# Fitting an antibody to a Pseudomonas phosphopantetheine-binding protein

How can one antibody surface suit both charged and greasy neighbors? This site on a Pseudomonas phosphopantetheine-binding protein mixes acids, bases and hydrophobic side chains across helices and loops, so a substitution that complements one residue may clash with the next.

Target: MSLESDIQELFIAKLGSAITSKTALTDRLTDIVSLTEIIKSIENKFDVVLSDDMVAQAKTVGSLVTMVEIERDSLGRSGPRQMDY

Starting antibody Fv: VH: DVQLQESGPSLVKPSQTLSLTCSVTGDSIENEEWSWIRKFPGNRLEYMGYVSYSGSTLYNPSLKSRISITRDTSKNQYYLDLNSVTTEDTATYYCANIDLDYWGQGTLVTVSA VL: DIVLTQSPATLSVTPGNSVSLSCRASQSIIYFLHWYQQKSHESPRLLIKYGSVRASGIPSRFRGRGRGTRFRLSINSVETEDFGMYFCQQDYGWTSTFGGGTKLEIK

Structure prediction before any mutation:
């Protein structure tokens, strides 16, 4: 299961609409409650931390996927991931 | 594959409005956000602004009240209007998505009396 | 505005040799820096996103590094098709900005 499809499913579960890597975040996620919930779900599912500054700079779902990939790789270099076990 | 194509006049007189069209194929503009960028003689690039699928805009402050970016989802097109042009607006103009990973071919616009 | 300063302005290289291009930001941009190639009469082509992630279809000889204010693009074993302009771009600030470019030319 790809990182991208897992993140897309979290957005679909909350927003109920078609989501692709090009789906814009700048207008669709102006509801701070919905965005916070999706980000928390991502952080919990992938065991990463996304700062408010990083989230604010994500312009598309694909941007966010790339940021999660970078943050997971940083943690993976420090030690084994829990999901791997 | 996504393709973008700029169209519009190649010559505009000072004080007139520069109007360009970006035609998008292979993707719906409703689900992405779209930018305009220009390259001046001497290879300096300037980000001009974007329009969201809902019509919200963000403009480079250096262009303030001169710039307008709009869209027509029924034609799958975005537009640039730049008012009160001078010779310093001579540049190659590009449309691109907000991530800047899809670019049009560019169109040279010369502002000259 | 976040100013990106690219150096050197021009790099002359013999094909087969390796080069490194620099981009310095006037303030921290974390890793919100992207690299583009532009050949004569072509549009810019995204090479590296977020300082280090190659865009789709980009050869592995292109590598990006950096975080904070200092970023580098390395091209290992330069090929003849690599000559052209290279730009860095940041999208951390409210308004995206570009560096002044580095021209990669044949020696």
């Amino acid at each position: 299961m790809s990182l991208e499809s897992d993140i897309q499913e979290l957005f679909i579960a909350k927003l109920g609409s078609a989501i692709t890597s090009k789906t814009a975040l700048t207008d669709r996620l102006t509801d701070i409650v919905s965005l916070t919930e999706i980000i928390k779900s991502i952080e919990n599912k992938f065991d990463v931390v996304l700062s408010d500054d990083m989230v604010a700079q994500a312009k598309t779902v694909g941007s966010l996927v790339t940021m999660v990939e970078i943050e997971r790789d940083s943690l993976g270099r420090s030690g084994p991931r829990q999901m791997d076990y | 594959d996504v393709q973008l194509q700029e169209s519009g006049p190649s010559l505009v007189k000072p004080s007139q409005t520069l109007s360009l069209t970006c035609s998008v194929t292979g993707d719906s503009i409703e689900n992405e956000e779209w930018s305009w960028i220009r390259k001046f003689p001497g290879n300096r690039l300037e980000y001009m602004g974007y329009v969201s699928y809902s019509g919200s805009t963000l403009y480079n402050p250096s262009l303030k009240s001169r710039i307008s970016i709009t869209r027509d989802t029924s034609k799958n097109q975005y537009y640039l209007d730049l008012n009160s042009v001078t010779t310093e607006d001579t540049a190659t103009y590009y449309c691109a998505n907000i991530d800047l990973d899809y670019w049009g071919q560019g169109t040279l616009v010369t502002v000259s009396a | 505005d976040i100013v990106l300063t690219q150096s050197p302005a021009t790099l002359s290289v013999t094909p087969g040799n390796s080069v490194s291009l620099s981009c310095r930001a006037s303030q921290s941009i974390i890793y919100f820096l992207h690299w583009y190639q532009q050949k004569s009469h072509e549009s810019p082509r995204l090479l590296i996103k977020y300082g280090s992630v190659r865009a789709s279809g980009i050869p592995s000889r292109f590598r990006g590094r950096g975080r904070g204010t200092r970023f580098r693009l390395s091209i290992n074993s330069v090929e003849t098709e690599d000559f052209g302009m290279y730009f860095c771009q940041q999208d951390y600030g409210w308004t995206s900005t570009f560096g002044g470019g580095t021209k990669l030319e044949i020696k």

All structures and binding outcomes here are computational estimates, and none has been measured. Binder residues are marked HC (heavy chain) or LC (light chain), and unmarked residues are the target's. Numbering is sequential along each chain.

Initially, the HC meets Lys22, Ala24, Thr26, Asp27 and Arg28, while the LC covers the helical stretch from Asp53 to Glu71. Both reach Lys59. Each step modifies the current lead, beginning with this design.

## Step 1

What happens with isoleucine in place of HC Glu30, aspartate in place of HC Ser52 and serine in place of HC Asp101?

Prediction: The variant ranks worse. No reliable binding arrangement emerges, leaving only the old contacts as clues. HC Ser52 hydrogen-bonds to Asp27, which an aspartate could repel, and HC Ser101 cannot keep the salt bridge to Lys22. HC Glu30 has no lasting contact to lose.

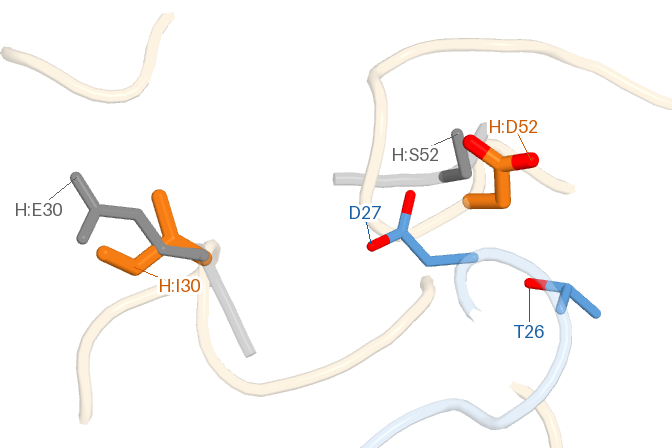
Aspartate in place of HC Ser52 and isoleucine in place of HC Glu30, with Thr26 and Asp27; old side chains are gray, new ones orange and target residues blue. Only one of the repeated predictions is pictured each time, with dashes for its possible hydrogen bonds; only those that persist from model to model count as bonds in the text.

## Step 2

How does the design fare with alanine in place of HC Ser52, tryptophan in place of HC Tyr53 and tyrosine in place of HC Asp99?

Prediction: It ranks far lower. Its placement is uncertain, but alanine lacks the hydroxyl that bonds to Asp27, and tyrosine lacks the charge that pairs with Lys22. Tryptophan may also crowd Arg28.

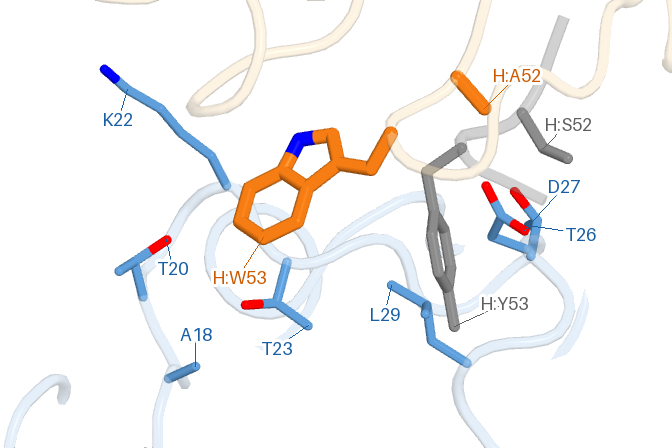
Tryptophan in place of HC Tyr53 and alanine in place of HC Ser52, with Lys22, Thr26 and Asp27.

## Step 3

What follows from lysine in place of HC Tyr53, threonine in place of HC Ser56 and proline in place of framework residue LC Lys49?

Prediction: Predicted binding is weaker. HC Tyr53 rests against Arg28, whereas lysine lies against Asp27 and brings a probably unwelcome positive charge near Arg28. The other substitutions lose faint contacts with Asp27 and Thr66, and LC Phe32 leaves Met54.

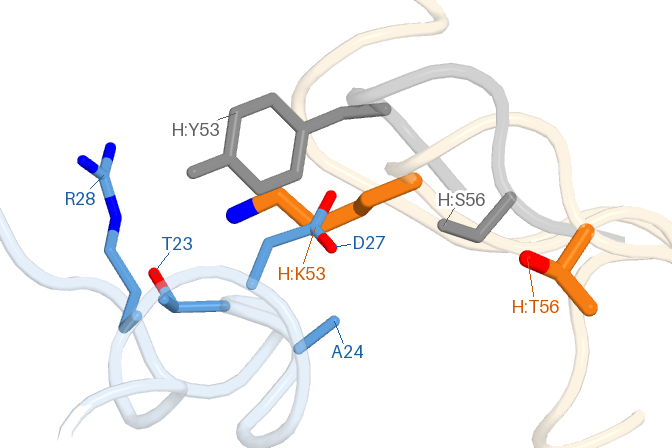
Lysine in place of HC Tyr53 and threonine in place of HC Ser56, with Asp27 and Arg28.

## Step 4

What is the effect of glycine in place of HC Glu32, lysine in place of HC Ser56 and phenylalanine in place of LC Tyr92?

Prediction: The combination is predicted to impair binding. Glycine gives up most of the packing on Lys22, and lysine only grazes Asp27, as serine does. Phenylalanine keeps Gln57, adding a backbone hydrogen bond, but has no hydroxyl for Asp53. These losses may outweigh new packing by HC Tyr53 and HC Ser54.

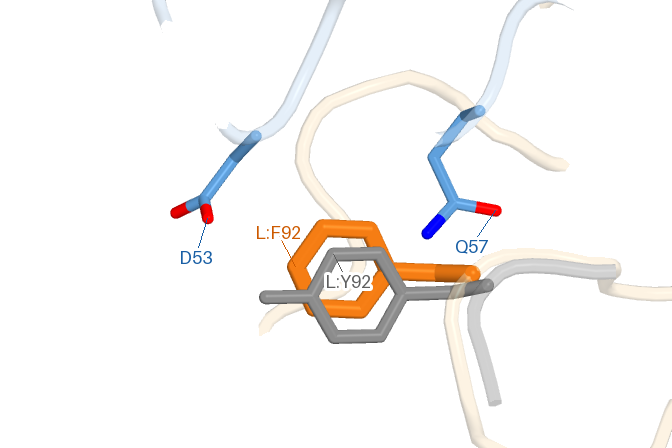
Phenylalanine in place of LC Tyr92, with Asp53 and Gln57.

## Step 5

What comes of arginine in place of HC Asn97, asparagine in place of LC Tyr31 and lysine in place of LC Gly93?

Prediction: The result is expected to be a much weaker binder. It cannot be placed with confidence. Asparagine removes a ring that packs against Ile70 and hydrogen-bonds to Glu71. The arginine may repel Lys22, and the lysine adds bulk near Gln57.

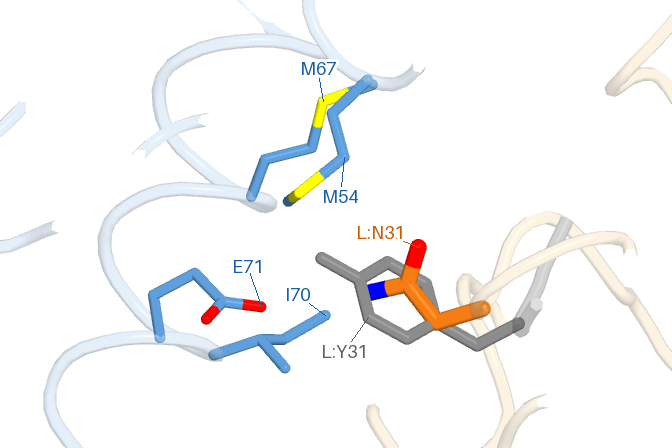
Asparagine in place of LC Tyr31, with Met54, Met67, Ile70 and Glu71.

## Step 6

How does binding respond to tryptophan in place of HC Asp99, glycine in place of LC Asp91 and serine in place of LC Tyr92?

Prediction: This design ranks far worse. The complex is poorly defined, perhaps because the acids paired with Lys22 and Lys59 disappear together, along with the ring covering Gln57.

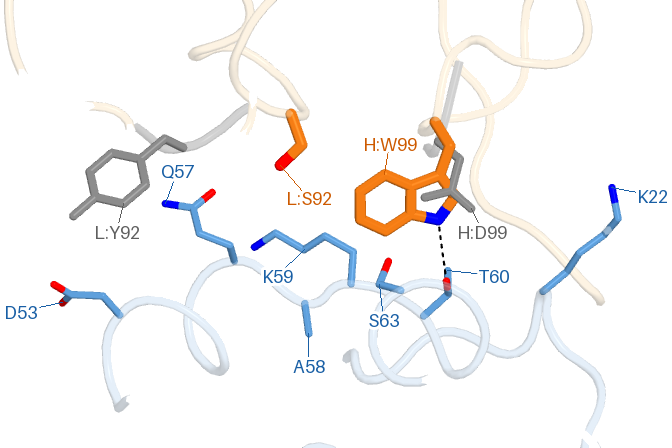
Tryptophan in place of HC Asp99 and serine in place of LC Tyr92, with Lys22, Asp53, Gln57 and Lys59.

## Step 7

What happens with aspartate in place of HC Ser56 and asparagine in place of both LC Tyr50 and LC Asp91?

Prediction: Predicted binding is much weaker. No dependable structure results. LC Asn50 is probably too small to cover Ser63, Thr66 and Ile70, LC Asn91 cannot form a salt bridge with Lys59, and HC Asp56 may repel Asp27.

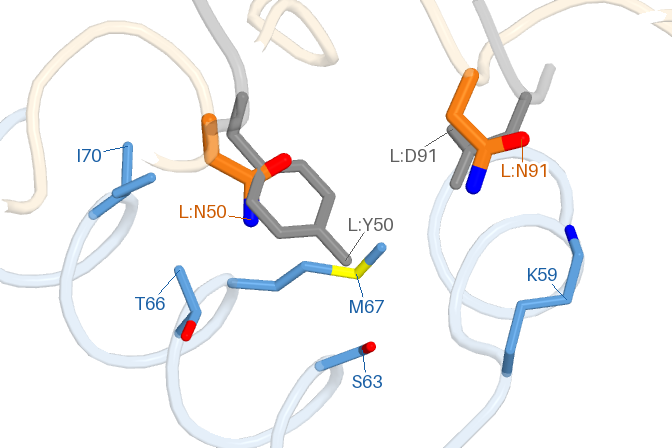
Asparagine in place of LC Tyr50 and LC Asp91, with Lys59, Ser63, Thr66 and Ile70.

## Step 8

What does aspartate in place of HC Glu33, in the first HC binding loop, do alone?

Prediction: It is predicted to improve binding, and this variant becomes the current lead. Glutamate packs against Ala24 and hydrogen-bonds to Thr26, but its charge sits near Asp27. Aspartate, one carbon shorter, keeps the bond and packs against Thr26 without that close approach, plausibly easing repulsion. HC Ser56 also gains a hydrogen bond to Asp27.

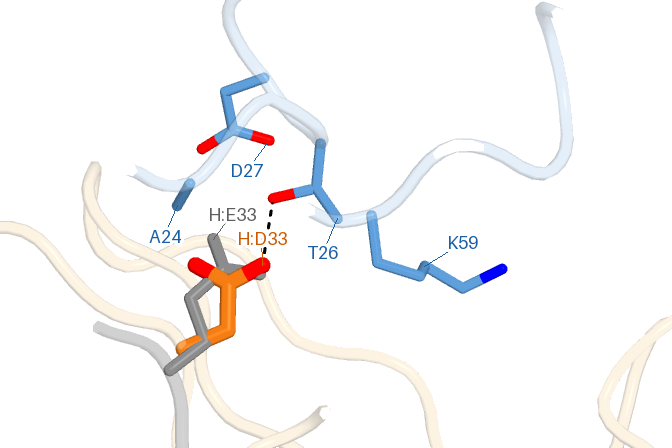
Aspartate in place of HC Glu33, with Ala24, Thr26 and Asp27.

## Step 9

What follows from tyrosine in place of HC Asn31, valine in place of HC Glu32 and arginine in place of LC Tyr92?

Prediction: The design ranks higher, and all three substitutions carry forward. HC Tyr31 keeps the backbone hydrogen bond to Ala24, and valine still packs against Lys22. Arginine trades a hydrogen bond to Asp53 for a salt bridge and stays against Gln57.

Elsewhere, HC Val2, HC Ser28 and HC Asp99 settle against Lys22, Thr20 and Thr60, respectively. HC Asp99 and HC Asp101 lose their salt bridges to Lys22, so those appear dispensable here, and LC Tyr50 loses its bond to Ser63. No single substitution can take the credit.

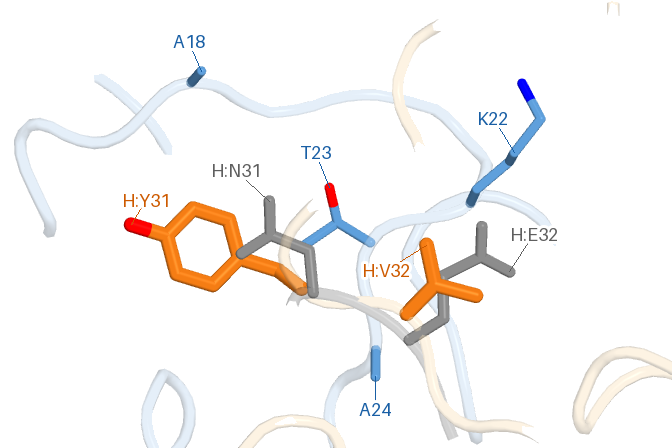
Tyrosine in place of HC Asn31 and valine in place of HC Glu32, with Lys22 and Ala24.

## Step 10

What is the effect of leucine in place of HC Tyr31, proline in place of HC Val32 and glutamine in place of HC Asp33?

Prediction: The variant falls far lower in rank. Its position on the target is unresolved. Proline restricts the backbone and could distort the loop that holds Lys22 and Ala24, while glutamine restores the extra length beside Thr26.

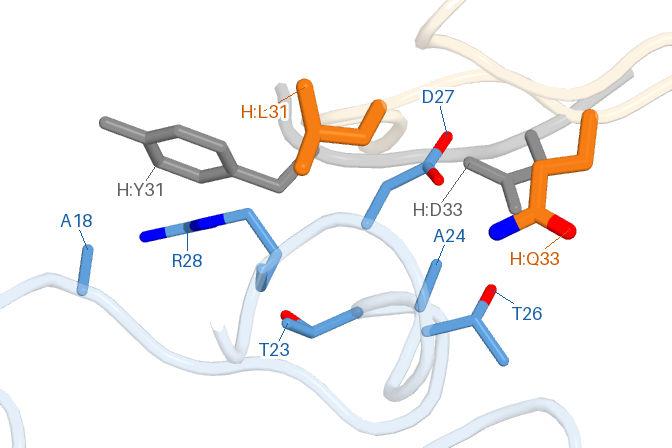
Leucine in place of HC Tyr31 and glutamine in place of HC Asp33, with Ala24, Thr26 and Asp27.

## Step 11

What comes of methionine in place of HC Val32, phenylalanine in place of LC Tyr50 and tyrosine in place of LC Arg92?

Prediction: A stronger binder is expected, and it becomes the current lead. Methionine keeps the packing on Lys22, whose long hydrocarbon stem suits nonpolar partners. Phenylalanine covers Ser63, Thr66, Met67 and Ile70 as tyrosine does, dropping a hydroxyl that no longer bonds to Ser63. LC Tyr92 exchanges the salt bridge for hydrogen bonds and packing with Asp53 and Gln57, and LC Tyr31 reaches Met54. Broader packing may explain the shared gain.

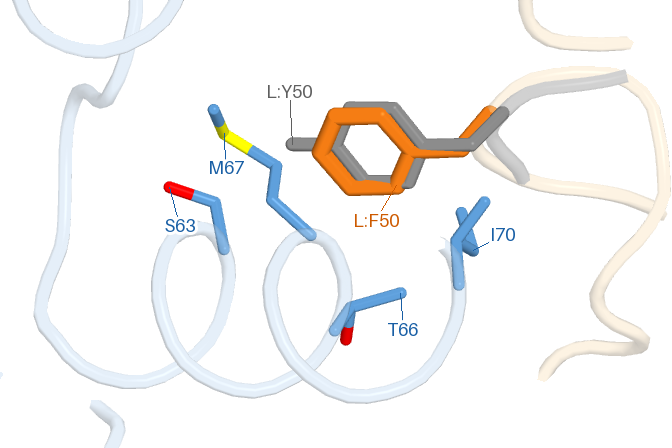
Phenylalanine in place of LC Tyr50, with Ser63, Thr66, Met67 and Ile70.

## Step 12

What does glutamate in place of LC Phe50, in the second LC binding loop, do alone?

Prediction: It ranks lower. Glutamate retains Thr66 but loses Ser63, Met67 and Ile70. This uncharged, partly hydrophobic helix face apparently suits a broad ring better than a water-seeking carboxylate.

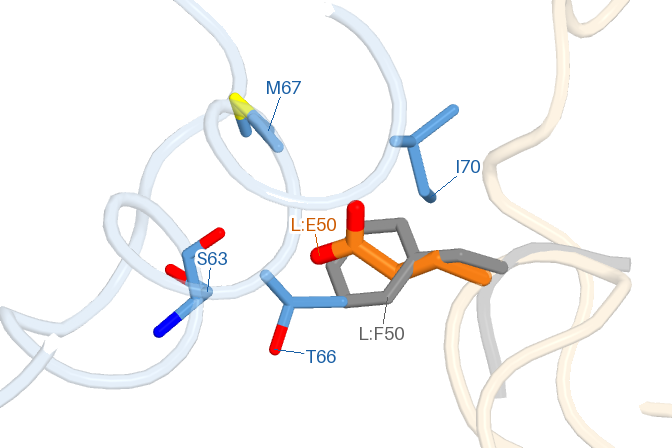
Glutamate in place of LC Phe50, with Ser63, Thr66, Met67 and Ile70.

## Step 13

How does the design fare with proline in place of HC Asp33, alanine in place of HC Tyr53 and leucine in place of LC Ile30?

Prediction: These substitutions are predicted to impair binding greatly. Proline keeps Ala24 but loses the hydrogen bond to Thr26. Alanine contacts Asp27 but gives up Ala24 and the bond to Arg28. Leucine, like isoleucine, merely brushes Asp53 and Met54, so the HC changes seem likelier causes. HC Asp99 gains a bond to Ser63, but HC Tyr31 loses its bond to Ala24, and HC Asp1 and HC Val2 release Lys22.

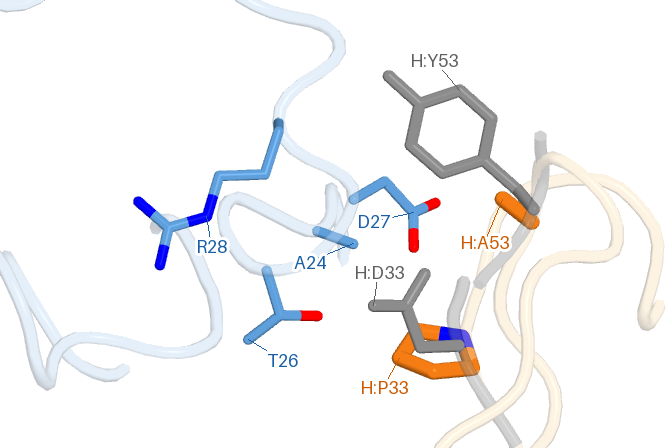
Alanine in place of HC Tyr53 and proline in place of HC Asp33, with Ala24, Thr26, Asp27 and Arg28.

## Step 14

What happens with serine in place of both HC Asp99 and LC Phe32, and arginine in place of LC Tyr92?

Prediction: The design ranks much worse. HC Ser99 loses the hydrogen bond to Thr60, while LC Ser32 abandons Met54 and Met67 and scarcely reaches Gln57. Arginine regains the Asp53 salt bridge, and LC Lys49 bonds to Thr66. Since step 9 accommodates this arginine, the serines are the stronger suspects.

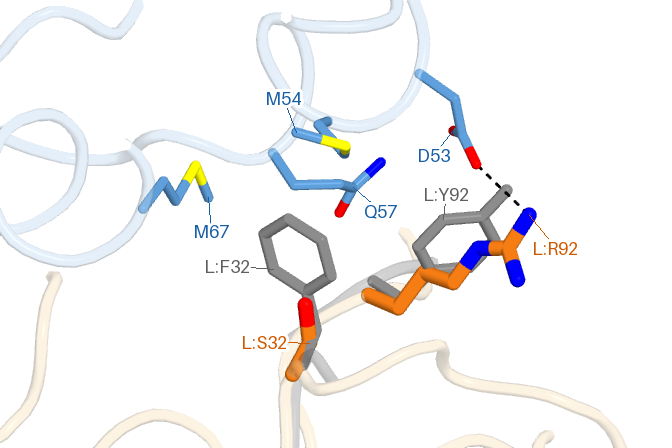
Arginine in place of LC Tyr92 and serine in place of LC Phe32, with Asp53, Met54, Gln57 and Met67.

## Step 15

What does leucine in place of LC Phe32, in the first LC binding loop, do alone?

Prediction: Weaker binding is predicted. Leucine keeps Gln57 but misses Met54 and Met67, suggesting that hydrophobicity without the ring's reach is insufficient. HC Asp1 and HC Val2 also leave Lys22, and HC Asp99 bonds to Ser63, distant shifts that the local contacts do not explain.

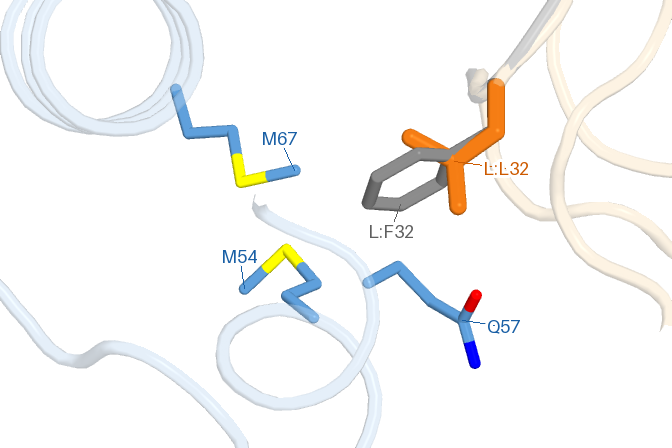
Leucine in place of LC Phe32, with Met54, Gln57 and Met67.

## What the predictions favor

The best design comes from step 11 and ranks far higher than the start, with moderate confidence in its modelled interface. It carries HC Tyr31, HC Met32, HC Asp33 and LC Phe50.

Final antibody Fv: VH: DVQLQESGPSLVKPSQTLSLTCSVTGDSIEYMDWSWIRKFPGNRLEYMGYVSYSGSTLYNPSLKSRISITRDTSKNQYYLDLNSVTTEDTATYYCANIDLDYWGQGTLVTVSA VL: DIVLTQSPATLSVTPGNSVSLSCRASQSIIYFLHWYQQKSHESPRLLIKFGSVRASGIPSRFRGRGRGTRFRLSINSVETEDFGMYFCQQDYGWTSTFGGGTKLEIK

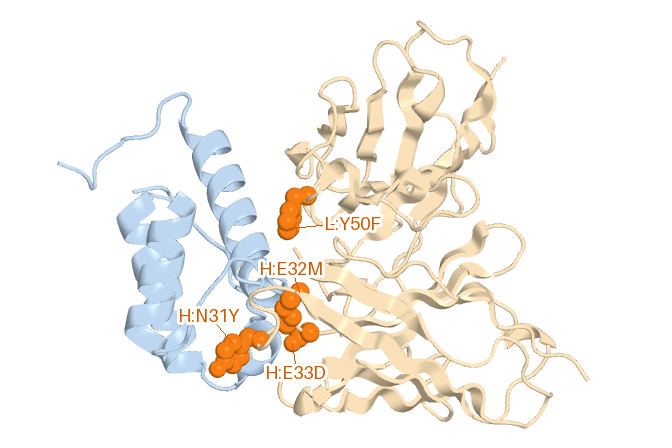
The whole final complex, with the target pale blue, the binder pale orange and side chains that differ from the start as orange spheres.

On the target's helices, the predictions favor aromatic rings: LC Phe32 against Met54 and Met67, and LC Phe50 across Ser63, Thr66, Met67 and Ile70. Single substitutions argue against leucine at the first position and glutamate at the second. LC Tyr31 and LC Tyr92 add packing and hydrogen bonds to Glu71 and Asp53, although arginine is also accommodated at LC position 92.

The clearest HC preference is the short acid HC Asp33, which bonds to Thr26 while staying clear of Asp27. Evidence from combined substitutions is less certain, but favors nonpolar HC Met32 against Lys22, a neutral hydroxyl at HC Ser52 for Asp27, and HC Tyr53 beside Arg28. It also supports keeping HC Asp99 at Thr60 and LC Asp91 at Lys59.

The predictions discourage like charges beside Asp27 or Arg28, proline at HC positions 32 and 33, and small side chains where rings cover the helices.